Student: A phenylalanine sits in a loop just past a helix on this target, an acetyl-CoA carboxylase from Lactobacillaceae, or possibly one domain of it. How does an antibody Fv approach that site?

The target sequence: MKTAVQHVDVMEERINHYFKPHIRARYQIQIVNDKFDHSFNFFFLYKMGNENTRSIPIRVIKDYDWVYFEKIVRELHRRVNFTLRFTGFTGEIWQSNGKMIPRYM

The starting antibody: VH: EVQLVQSGAEVKKPGASVKVSCKASGYTYRFYGMHWVRQAPGQGLEWIGGIILYDDKTFYRRKFQGRVTMTADTSTSTVYMELSSLRSEDTAVYYCARSYRSPFTLGYWGQGTLVTVSS VL: DVQVTQSPSSLSASVGDRVTITCRSSESLQDSDGVIFLSWYLHKPGKAPQLLIYEGSNRVSGVPDRFSGSGSGTDFTLTISSLQPEDFATYYCQQYYDDPLTFGQGTKVEIK

Computed backbone of the complex, before any changes:
Amino acid sequence: MKTAVQHVDVMEERINHYFKPHIRARYQIQIVNDKFDHSFNFFFLYKMGNENTRSIPIRVIKDYDWVYFEKIVRELHRRVNFTLRFTGFTGEIWQSNGKMIPRYM
Amino acid sequence: EVQLVQSGAEVKKPGASVKVSCKASGYTYRFYGMHWVRQAPGQGLEWIGGIILYDDKTFYRRKFQGRVTMTADTSTSTVYMELSSLRSEDTAVYYCARSYRSPFTLGYWGQGTLVTVSS
Amino acid sequence: DVQVTQSPSSLSASVGDRVTITCRSSESLQDSDGVIFLSWYLHKPGKAPQLLIYEGSNRVSGVPDRFSGSGSGTDFTLTISSLQPEDFATYYCQQYYDDPLTFGQGTKVEIK
Repeated sequence: MKTAVQHVDVMEERINHYFKPHIRARYQIQIVNDKFDHSFNFFFLYKMGNENTRSIPIRVIKDYDWVYFEKIVRELHRRVNFTLRFTGFTGEIWQSNGKMIPRYM
Repeated sequence: EVQLVQSGAEVKKPGASVKVSCKASGYTYRFYGMHWVRQAPGQGLEWIGGIILYDDKTFYRRKFQGRVTMTADTSTSTVYMELSSLRSEDTAVYYCARSYRSPFTLGYWGQGTLVTVSS
Repeated sequence: DVQVTQSPSSLSASVGDRVTITCRSSESLQDSDGVIFLSWYLHKPGKAPQLLIYEGSNRVSGVPDRFSGSGSGTDFTLTISSLQPEDFATYYCQQYYDDPLTFGQGTKVEIK
């Protein structure tokens, strides 16, 4: 079982492969709670000026453990200063403090 | 917390060069840019250029092209700006600024470095 | 180059006043998805600039909610709903739609 650090290392490598800096570029990480497949899916989103937004899958976490998920998100948030967008988390909470997971972080 | 610490003030003669450093501490973000912005006495802010830390790609404002070089040393988390062929109108406070949320928004700023060019 | 021009160049106000600063660009700063490539900064003498607003209306974490940004296309506004003593400063808009990055000339907000 990979640690949170190991998962985020993989995410960074995939982001680096696709990262193409441009003055109008915008970047986000979309995190999807797939309630059907019981997985957490991570996507690198970027937009280059007037081009369409691109979505790159960077990791799928099959271990549907909410404590484990929170550790991964904390490590990711520590490493990148991209907006994190949470999809499918309406009403879900952080296990560490009981606060609602926001739509954006 | 992200902190940017710049090298100290410099006094230079016309025709000389200056190299200003900017050391980042706190969280490490390899996907962001470091920019340089200056403010001459009584003037507004002027962007000089920037360097993207992922691939060391540089962007220089045209008026500085050929006189400015920006480099990064990732092992020390330090970015440098060297400005050559100094003129009296280059007298300014020079700020480094690190990107926030995208490579080209300037969210974290150093304390500034006064460069004085006088005979 | 994309030029941005602020209005007014300076203003005098009292604590508690509503302050409005405008920024007009020579070209649209808005992409086809409606994203705005404009930031607002606060700058006090002897201090580093501080980013307040990015993407036209998004407040940076920790910036008080009395600061708001609005606008579209070529016309943008920074509003301070109730001016506080620490808000007396020079404000800059800055476009990052196209190279080079350019700042407005600044708007100095002074105590009345």

Tutor: With each chain numbered sequentially, that residue is target F19, and heavy-chain F31 and Y54 rest against it. The light chain faces a basic patch formed by target R24, R26 and K47. All the structures and outcomes here are computed predictions, plausible but untested by measurement.

Student: I'm worried heavy-chain F31L with light-chain E55W might wreck binding. Should I be?

Tutor: Yes, binding is predicted to worsen. Heavy-chain F31, in CDR-H1, nestles among target E12, I15, N16, F19, V80 and F82, while light-chain E55 only grazes target R26. Leucine may fill that hollow poorly, but the variant has no reliable pose, and either change could be responsible.

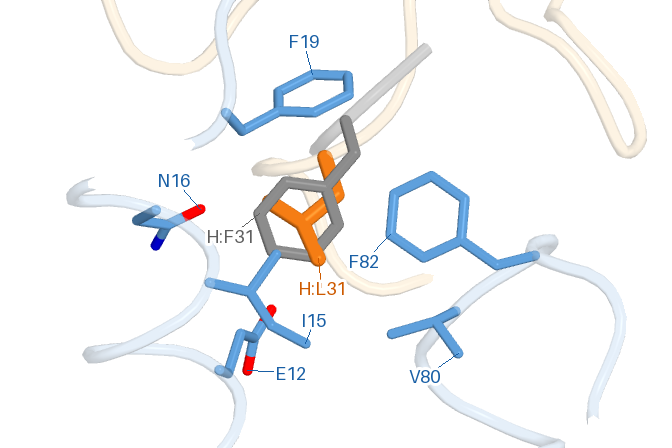
Heavy-chain F31L among target I15, N16, F19 and F82, with the old side chain gray, the new one orange and target residues blue. The close-ups each come from a single predicted structure, whose polar contacts are dashed; only those that persist from model to model count as bonds in the text.

Student: How does heavy-chain R101L with light-chain E55I alter recognition of the target?

Tutor: Predicted recognition worsens. Heavy-chain R101, in CDR-H3, lies against target T83 and hydrogen-bonds to it, which a leucine side chain cannot do. The light chain also loses an acid near target R26. Neither new residue can be placed confidently, so both explanations are tentative.

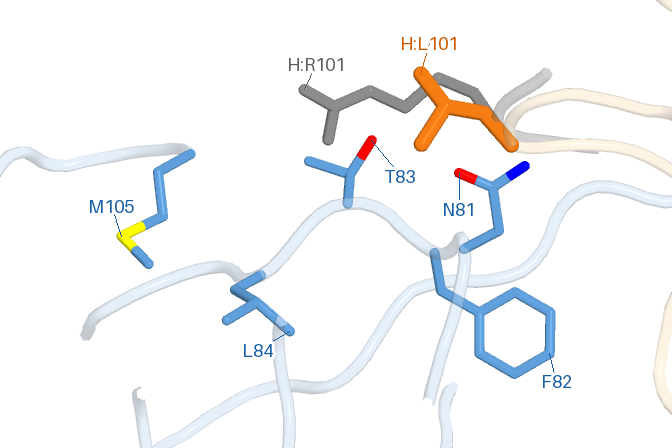
Heavy-chain R101L beside target N81, T83 and M105.

Student: Does heavy-chain F59Y with light-chain Y97F give the target a stronger partner?

Tutor: No, an equivalent one is predicted. Heavy-chain position 59 makes no lasting contact either way. Light-chain F97, in CDR-L3, keeps tyrosine's packing and backbone hydrogen bond with target R24, so the hydroxyl looks dispensable. The starting antibody remains the working design.

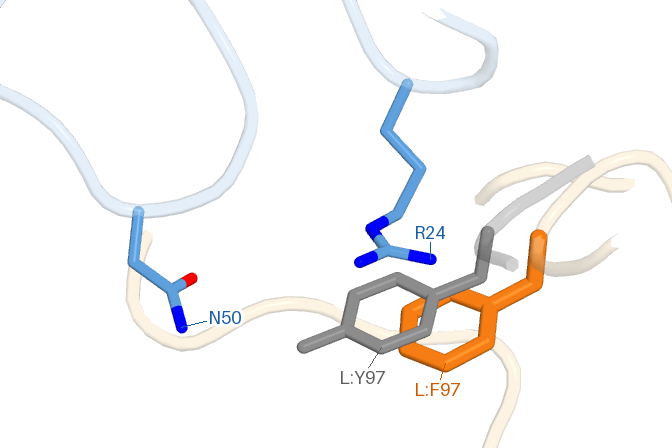
Light-chain Y97F beside target R24 and N50.

Student: Would the heavy-chain Y100E variant bind less well than the working design?

Tutor: No, it is expected to bind about as well, and it is not kept. This CDR-H3 tyrosine only brushes target N81, so there may be little to lose. Where the glutamate settles is uncertain.

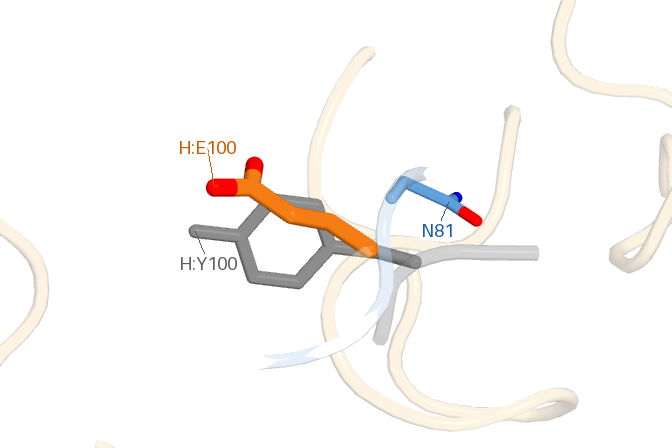
Heavy-chain Y100E near target N81.

Student: Does heavy-chain F31L/F59V weaken or strengthen the grip?

Tutor: It weakens the predicted grip, and no dependable pose emerges. Heavy-chain F59 has no steady hold on the target, so suspicion falls on losing the F31 ring beside target F19 and F82. Both designs containing F31L fare worse, though neither tests it alone.

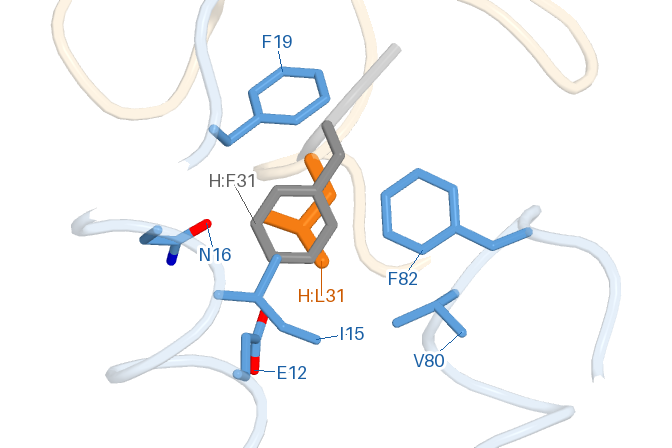
Heavy-chain F31L with target I15, F19, V80 and F82.

Student: Should I worry that light-chain E55W/Y96W might spoil binding?

Tutor: Yes, binding is predicted to suffer. Light-chain E55 skims target R26, and Y96, in CDR-L3, skims target I23 and R24. Two tryptophans may crowd this area, although their placement is unresolved. Every design replacing E55 has fared worse, always with a second change present.

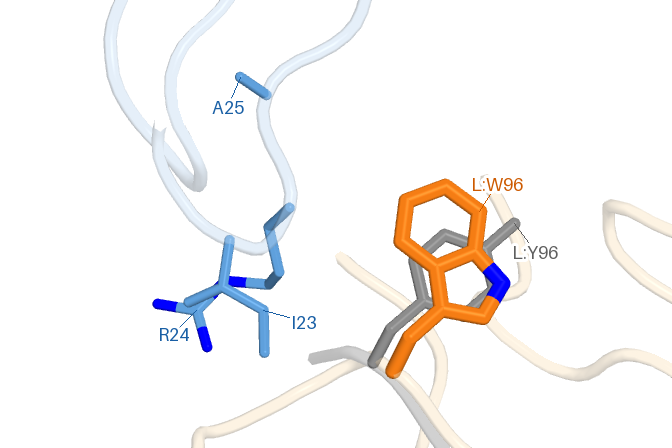
Light-chain Y96W near target I23, R24 and A25.

Student: What does light-chain D31R/D33F do to recognition?

Tutor: Recognition is predicted to worsen. In CDR-L1, D33 forms a salt bridge with target K47, and D31 lies at the edge of target K47, G49 and N50. Removing both acids and adding a positive charge probably suits that lysine poorly, though there is no trustworthy pose to confirm it.

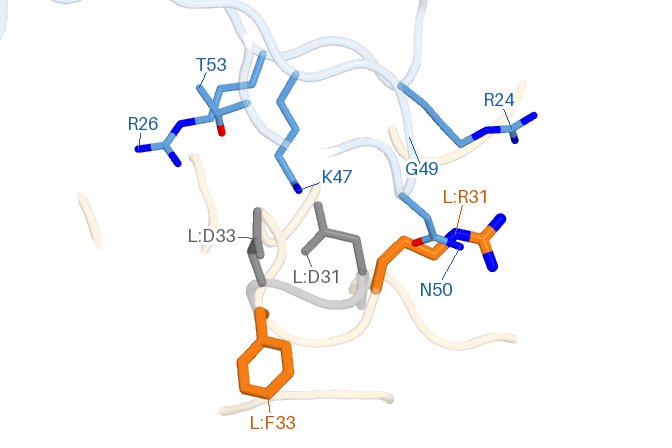
Light-chain D31R/D33F with target R26, K47, G49 and N50.

Student: Does heavy-chain F104Y with light-chain D31K make a stronger partner?

Tutor: No, a weaker one is predicted, with its pose uncertain. Heavy-chain F104 leans on target H22 and I23, where a hydroxyl might be awkward to bury. Light-chain D31K again puts a positive charge near target K47. Either could account for the loss.

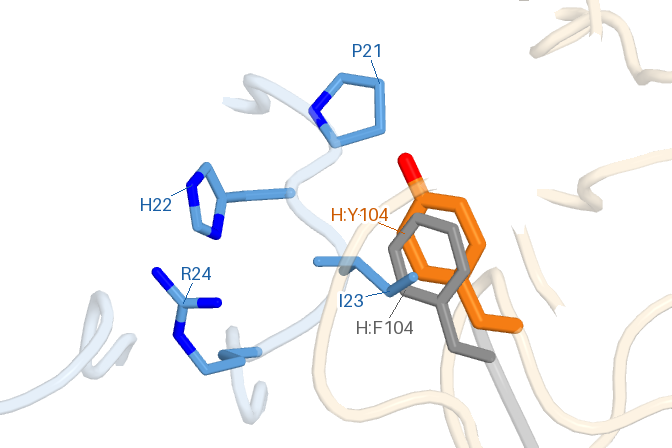
Heavy-chain F104Y beside target P21, H22 and I23.

Student: Would heavy-chain Y54F bind less well than the working design?

Tutor: No, it is predicted to bind better, and it becomes the working design. This CDR-H2 ring gives up a hydrogen bond to the backbone of target N16 but still lies against N16 and F19. Heavy-chain Y32 also loses contacts with target N81 and F82, so the contacts alone don't explain the gain. Perhaps the hydroxyl's bond does not repay the cost of shedding water.

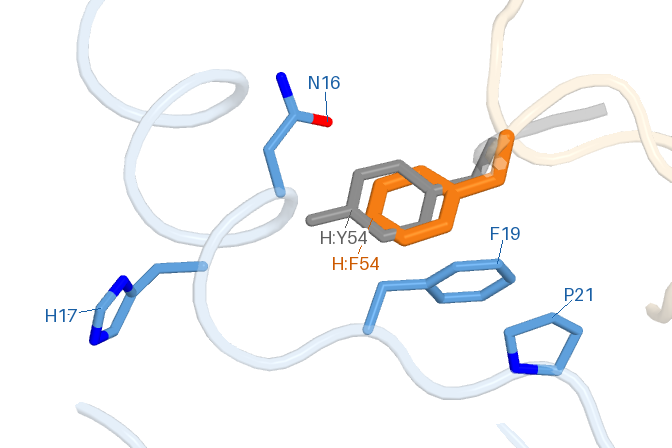
Heavy-chain Y54F with target N16, F19 and P21.

Student: Does heavy-chain Y29P with light-chain S32N loosen or tighten the grip?

Tutor: It tightens the modelled grip, and both changes carry forward. In CDR-H1, proline drops tyrosine's packing and hydrogen bond with target R78 but still touches R79. Light-chain S32 has just a hydrogen bond to target N50, whereas asparagine packs against N50, makes backbone-mediated bonds with it and also bonds to target K47. Heavy-chain Y32 gains bonds to the backbone of target V80 and N81. The longer amide plausibly helps, but its share is not isolated.

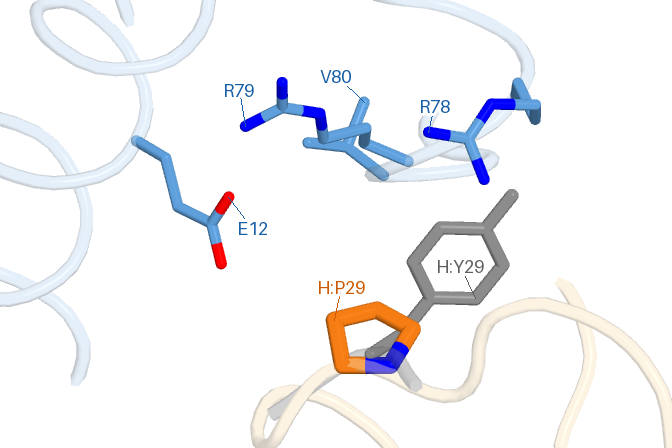
Heavy-chain Y29P beside target R78, R79 and V80.

Student: I'm worried heavy-chain F54K/P103L might ruin binding. Is that justified?

Tutor: No, binding is predicted to improve, and both join the working design. In CDR-H3, P103 touches only target Y27, while leucine also reaches target F19 and P21. Heavy-chain K54 gives up packing on target N16 and P21, stays against F19 and bonds to the backbone of N16 and F19. Heavy-chain R30 gains contacts, including a salt bridge to target E13, as Y32 loses its recent ones. Covering more hydrophobic surface may help, but the credit cannot be divided.

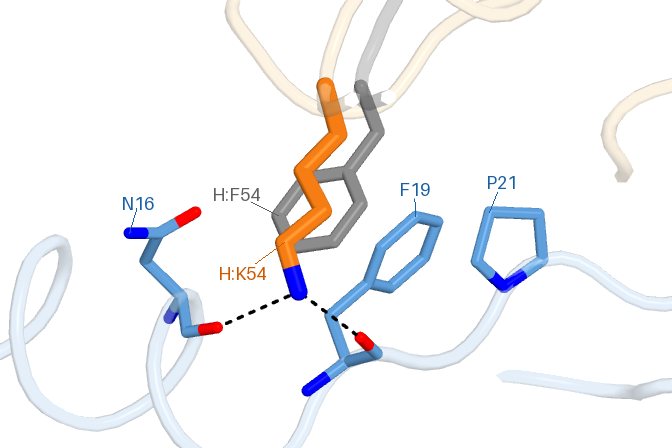
Heavy-chain F54K with target N16, F19 and P21.

Student: How does light-chain F37Y/Y96S affect recognition?

Tutor: Predicted recognition is essentially unchanged, so neither is kept. Light-chain Y37 preserves the ring's packing on target R24 and R26 and adds a hydrogen bond to the R24 backbone, while position 96 stays marginal. The extra bond brings no evident net benefit in this pairing.

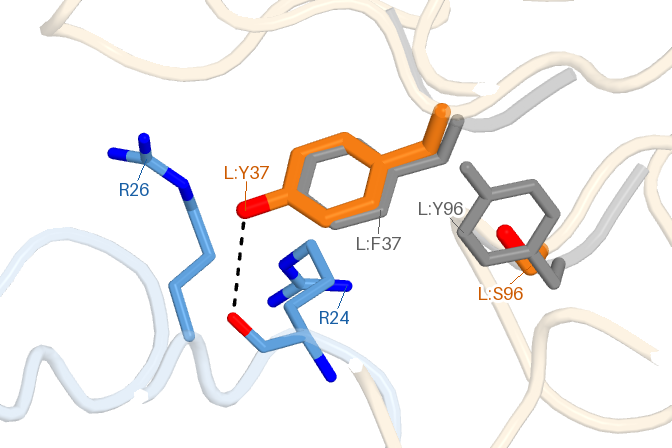
Light-chain F37Y/Y96S near target R24 and R26.

Student: Does light-chain N32L/F37Q give the target a stronger partner?

Tutor: No, a far weaker one is predicted. Leucine still touches target N50 but loses all of asparagine's hydrogen bonds to N50 and K47. Glutamine hardly reaches target R26, where the ring lies against both R24 and R26. Heavy-chain R30 also loses target E13 and N16 and approaches the like-charged target R79. Losing polar bonds and aromatic packing together may explain the size of the drop.

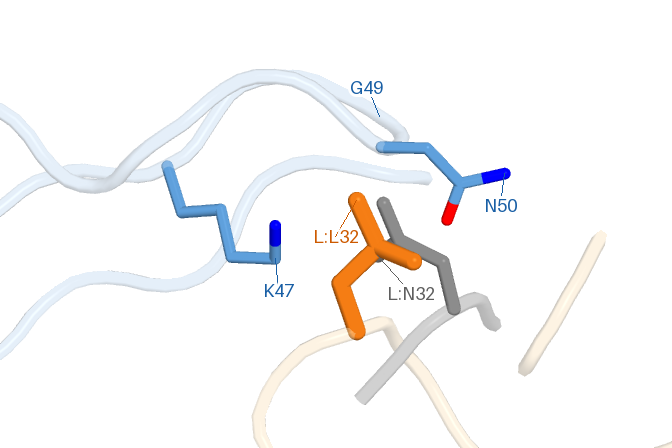
Light-chain N32L beside target K47, G49 and N50.

Student: Would heavy-chain Y27W with light-chain D33G bind less well?

Tutor: No, about as well by prediction, and the working design stands. Tryptophan keeps tyrosine's contact with target R78 but not R79, and glycine forfeits the salt bridge to target K47. The contacts don't explain this tolerance, but that bridge appears not to be essential here.

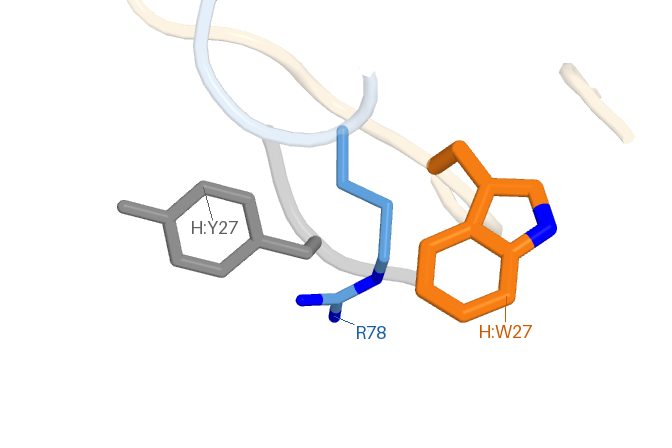
Heavy-chain Y27W near target R78, with the old binder laid onto the new pose.

Student: Does heavy-chain K54F/T105I weaken or strengthen the grip?

Tutor: It strengthens the computed grip, and both changes are kept. Phenylalanine trades lysine's bonds to the target backbone for packing across target N16, F19 and P21, while heavy-chain R30 loses target E12, E13 and R79. Heavy-chain position 105 has no steady target contact either way, though isoleucine could shape CDR-H3. The ring may suit this surface better, which would suggest that P103L drives the earlier gain.

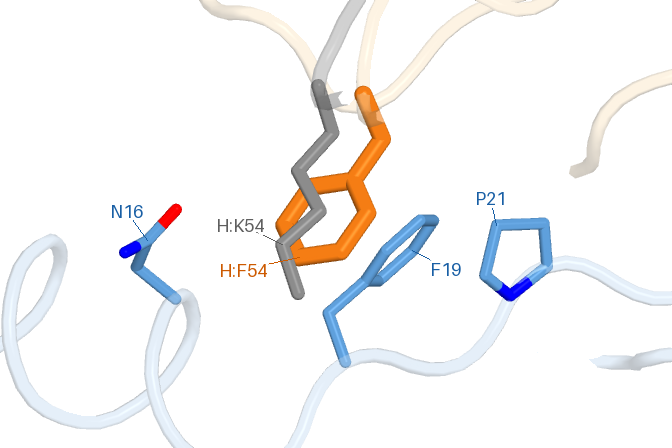
Heavy-chain K54F with target N16, F19 and P21.

Student: Should I fear that heavy-chain R30K with light-chain V35L wrecks binding?

Tutor: No, it seems to leave predicted binding alone, and neither is adopted. Lysine keeps arginine's hydrogen bond to target N16, and leucine rests on target R26 as valine does, as befits two conservative changes.

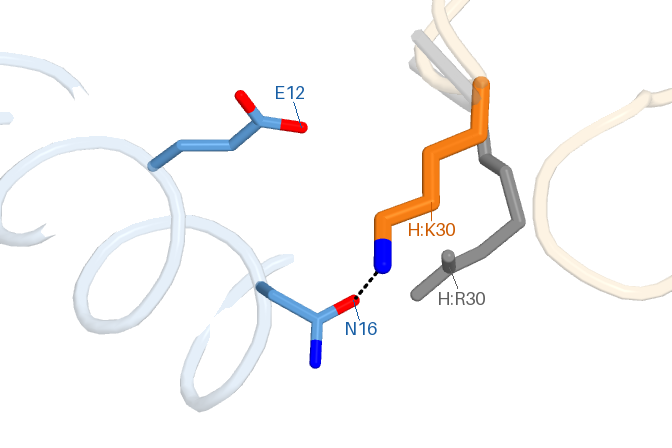
Heavy-chain R30K beside target E12 and N16.

Student: Which design is best overall?

Tutor: The one with heavy-chain Y29P/Y54F/P103L/T105I and light-chain S32N. It is predicted to bind far better than the start, with a confidently modelled interface.

Its sequence: VH: EVQLVQSGAEVKKPGASVKVSCKASGYTPRFYGMHWVRQAPGQGLEWIGGIILFDDKTFYRRKFQGRVTMTADTSTSTVYMELSSLRSEDTAVYYCARSYRSLFILGYWGQGTLVTVSS VL: DVQVTQSPSSLSASVGDRVTITCRSSESLQDNDGVIFLSWYLHKPGKAPQLLIYEGSNRVSGVPDRFSGSGSGTDFTLTISSLQPEDFATYYCQQYYDDPLTFGQGTKVEIK

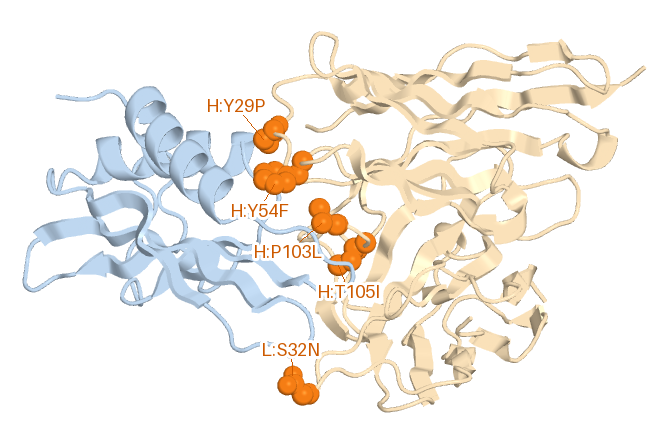
The whole final complex, with the target pale blue, the binder pale orange and side chains that differ from the start as orange spheres.

Student: So what does this target want from a binder?

Tutor: The predictions favor hydrophobic cover around target F19 and P21, supplied by phenylalanines at heavy-chain 31 and 54 and leucine at 103, with F104 on neighbouring target I23. They also favor keeping heavy-chain R101, which hydrogen-bonds to target N81, T83 and M105. Of the retained changes, only Y54F is tested alone.

On the light chain, they favor a hydrogen-bonding amide at 32 for target K47 and N50, and an aromatic ring at 37 against target R24. Light-chain acids complement the basic patch: D31 and D33 pair with target K47, E55 with target R26, and D98 with target R24, although D33 looks dispensable.

With the caution that paired changes share the blame, the predictions argue against shrinking heavy-chain F31, putting a positive charge at light-chain 31, making light-chain E55 hydrophobic, and above all removing the light-chain amide at 32 and ring at 37 together.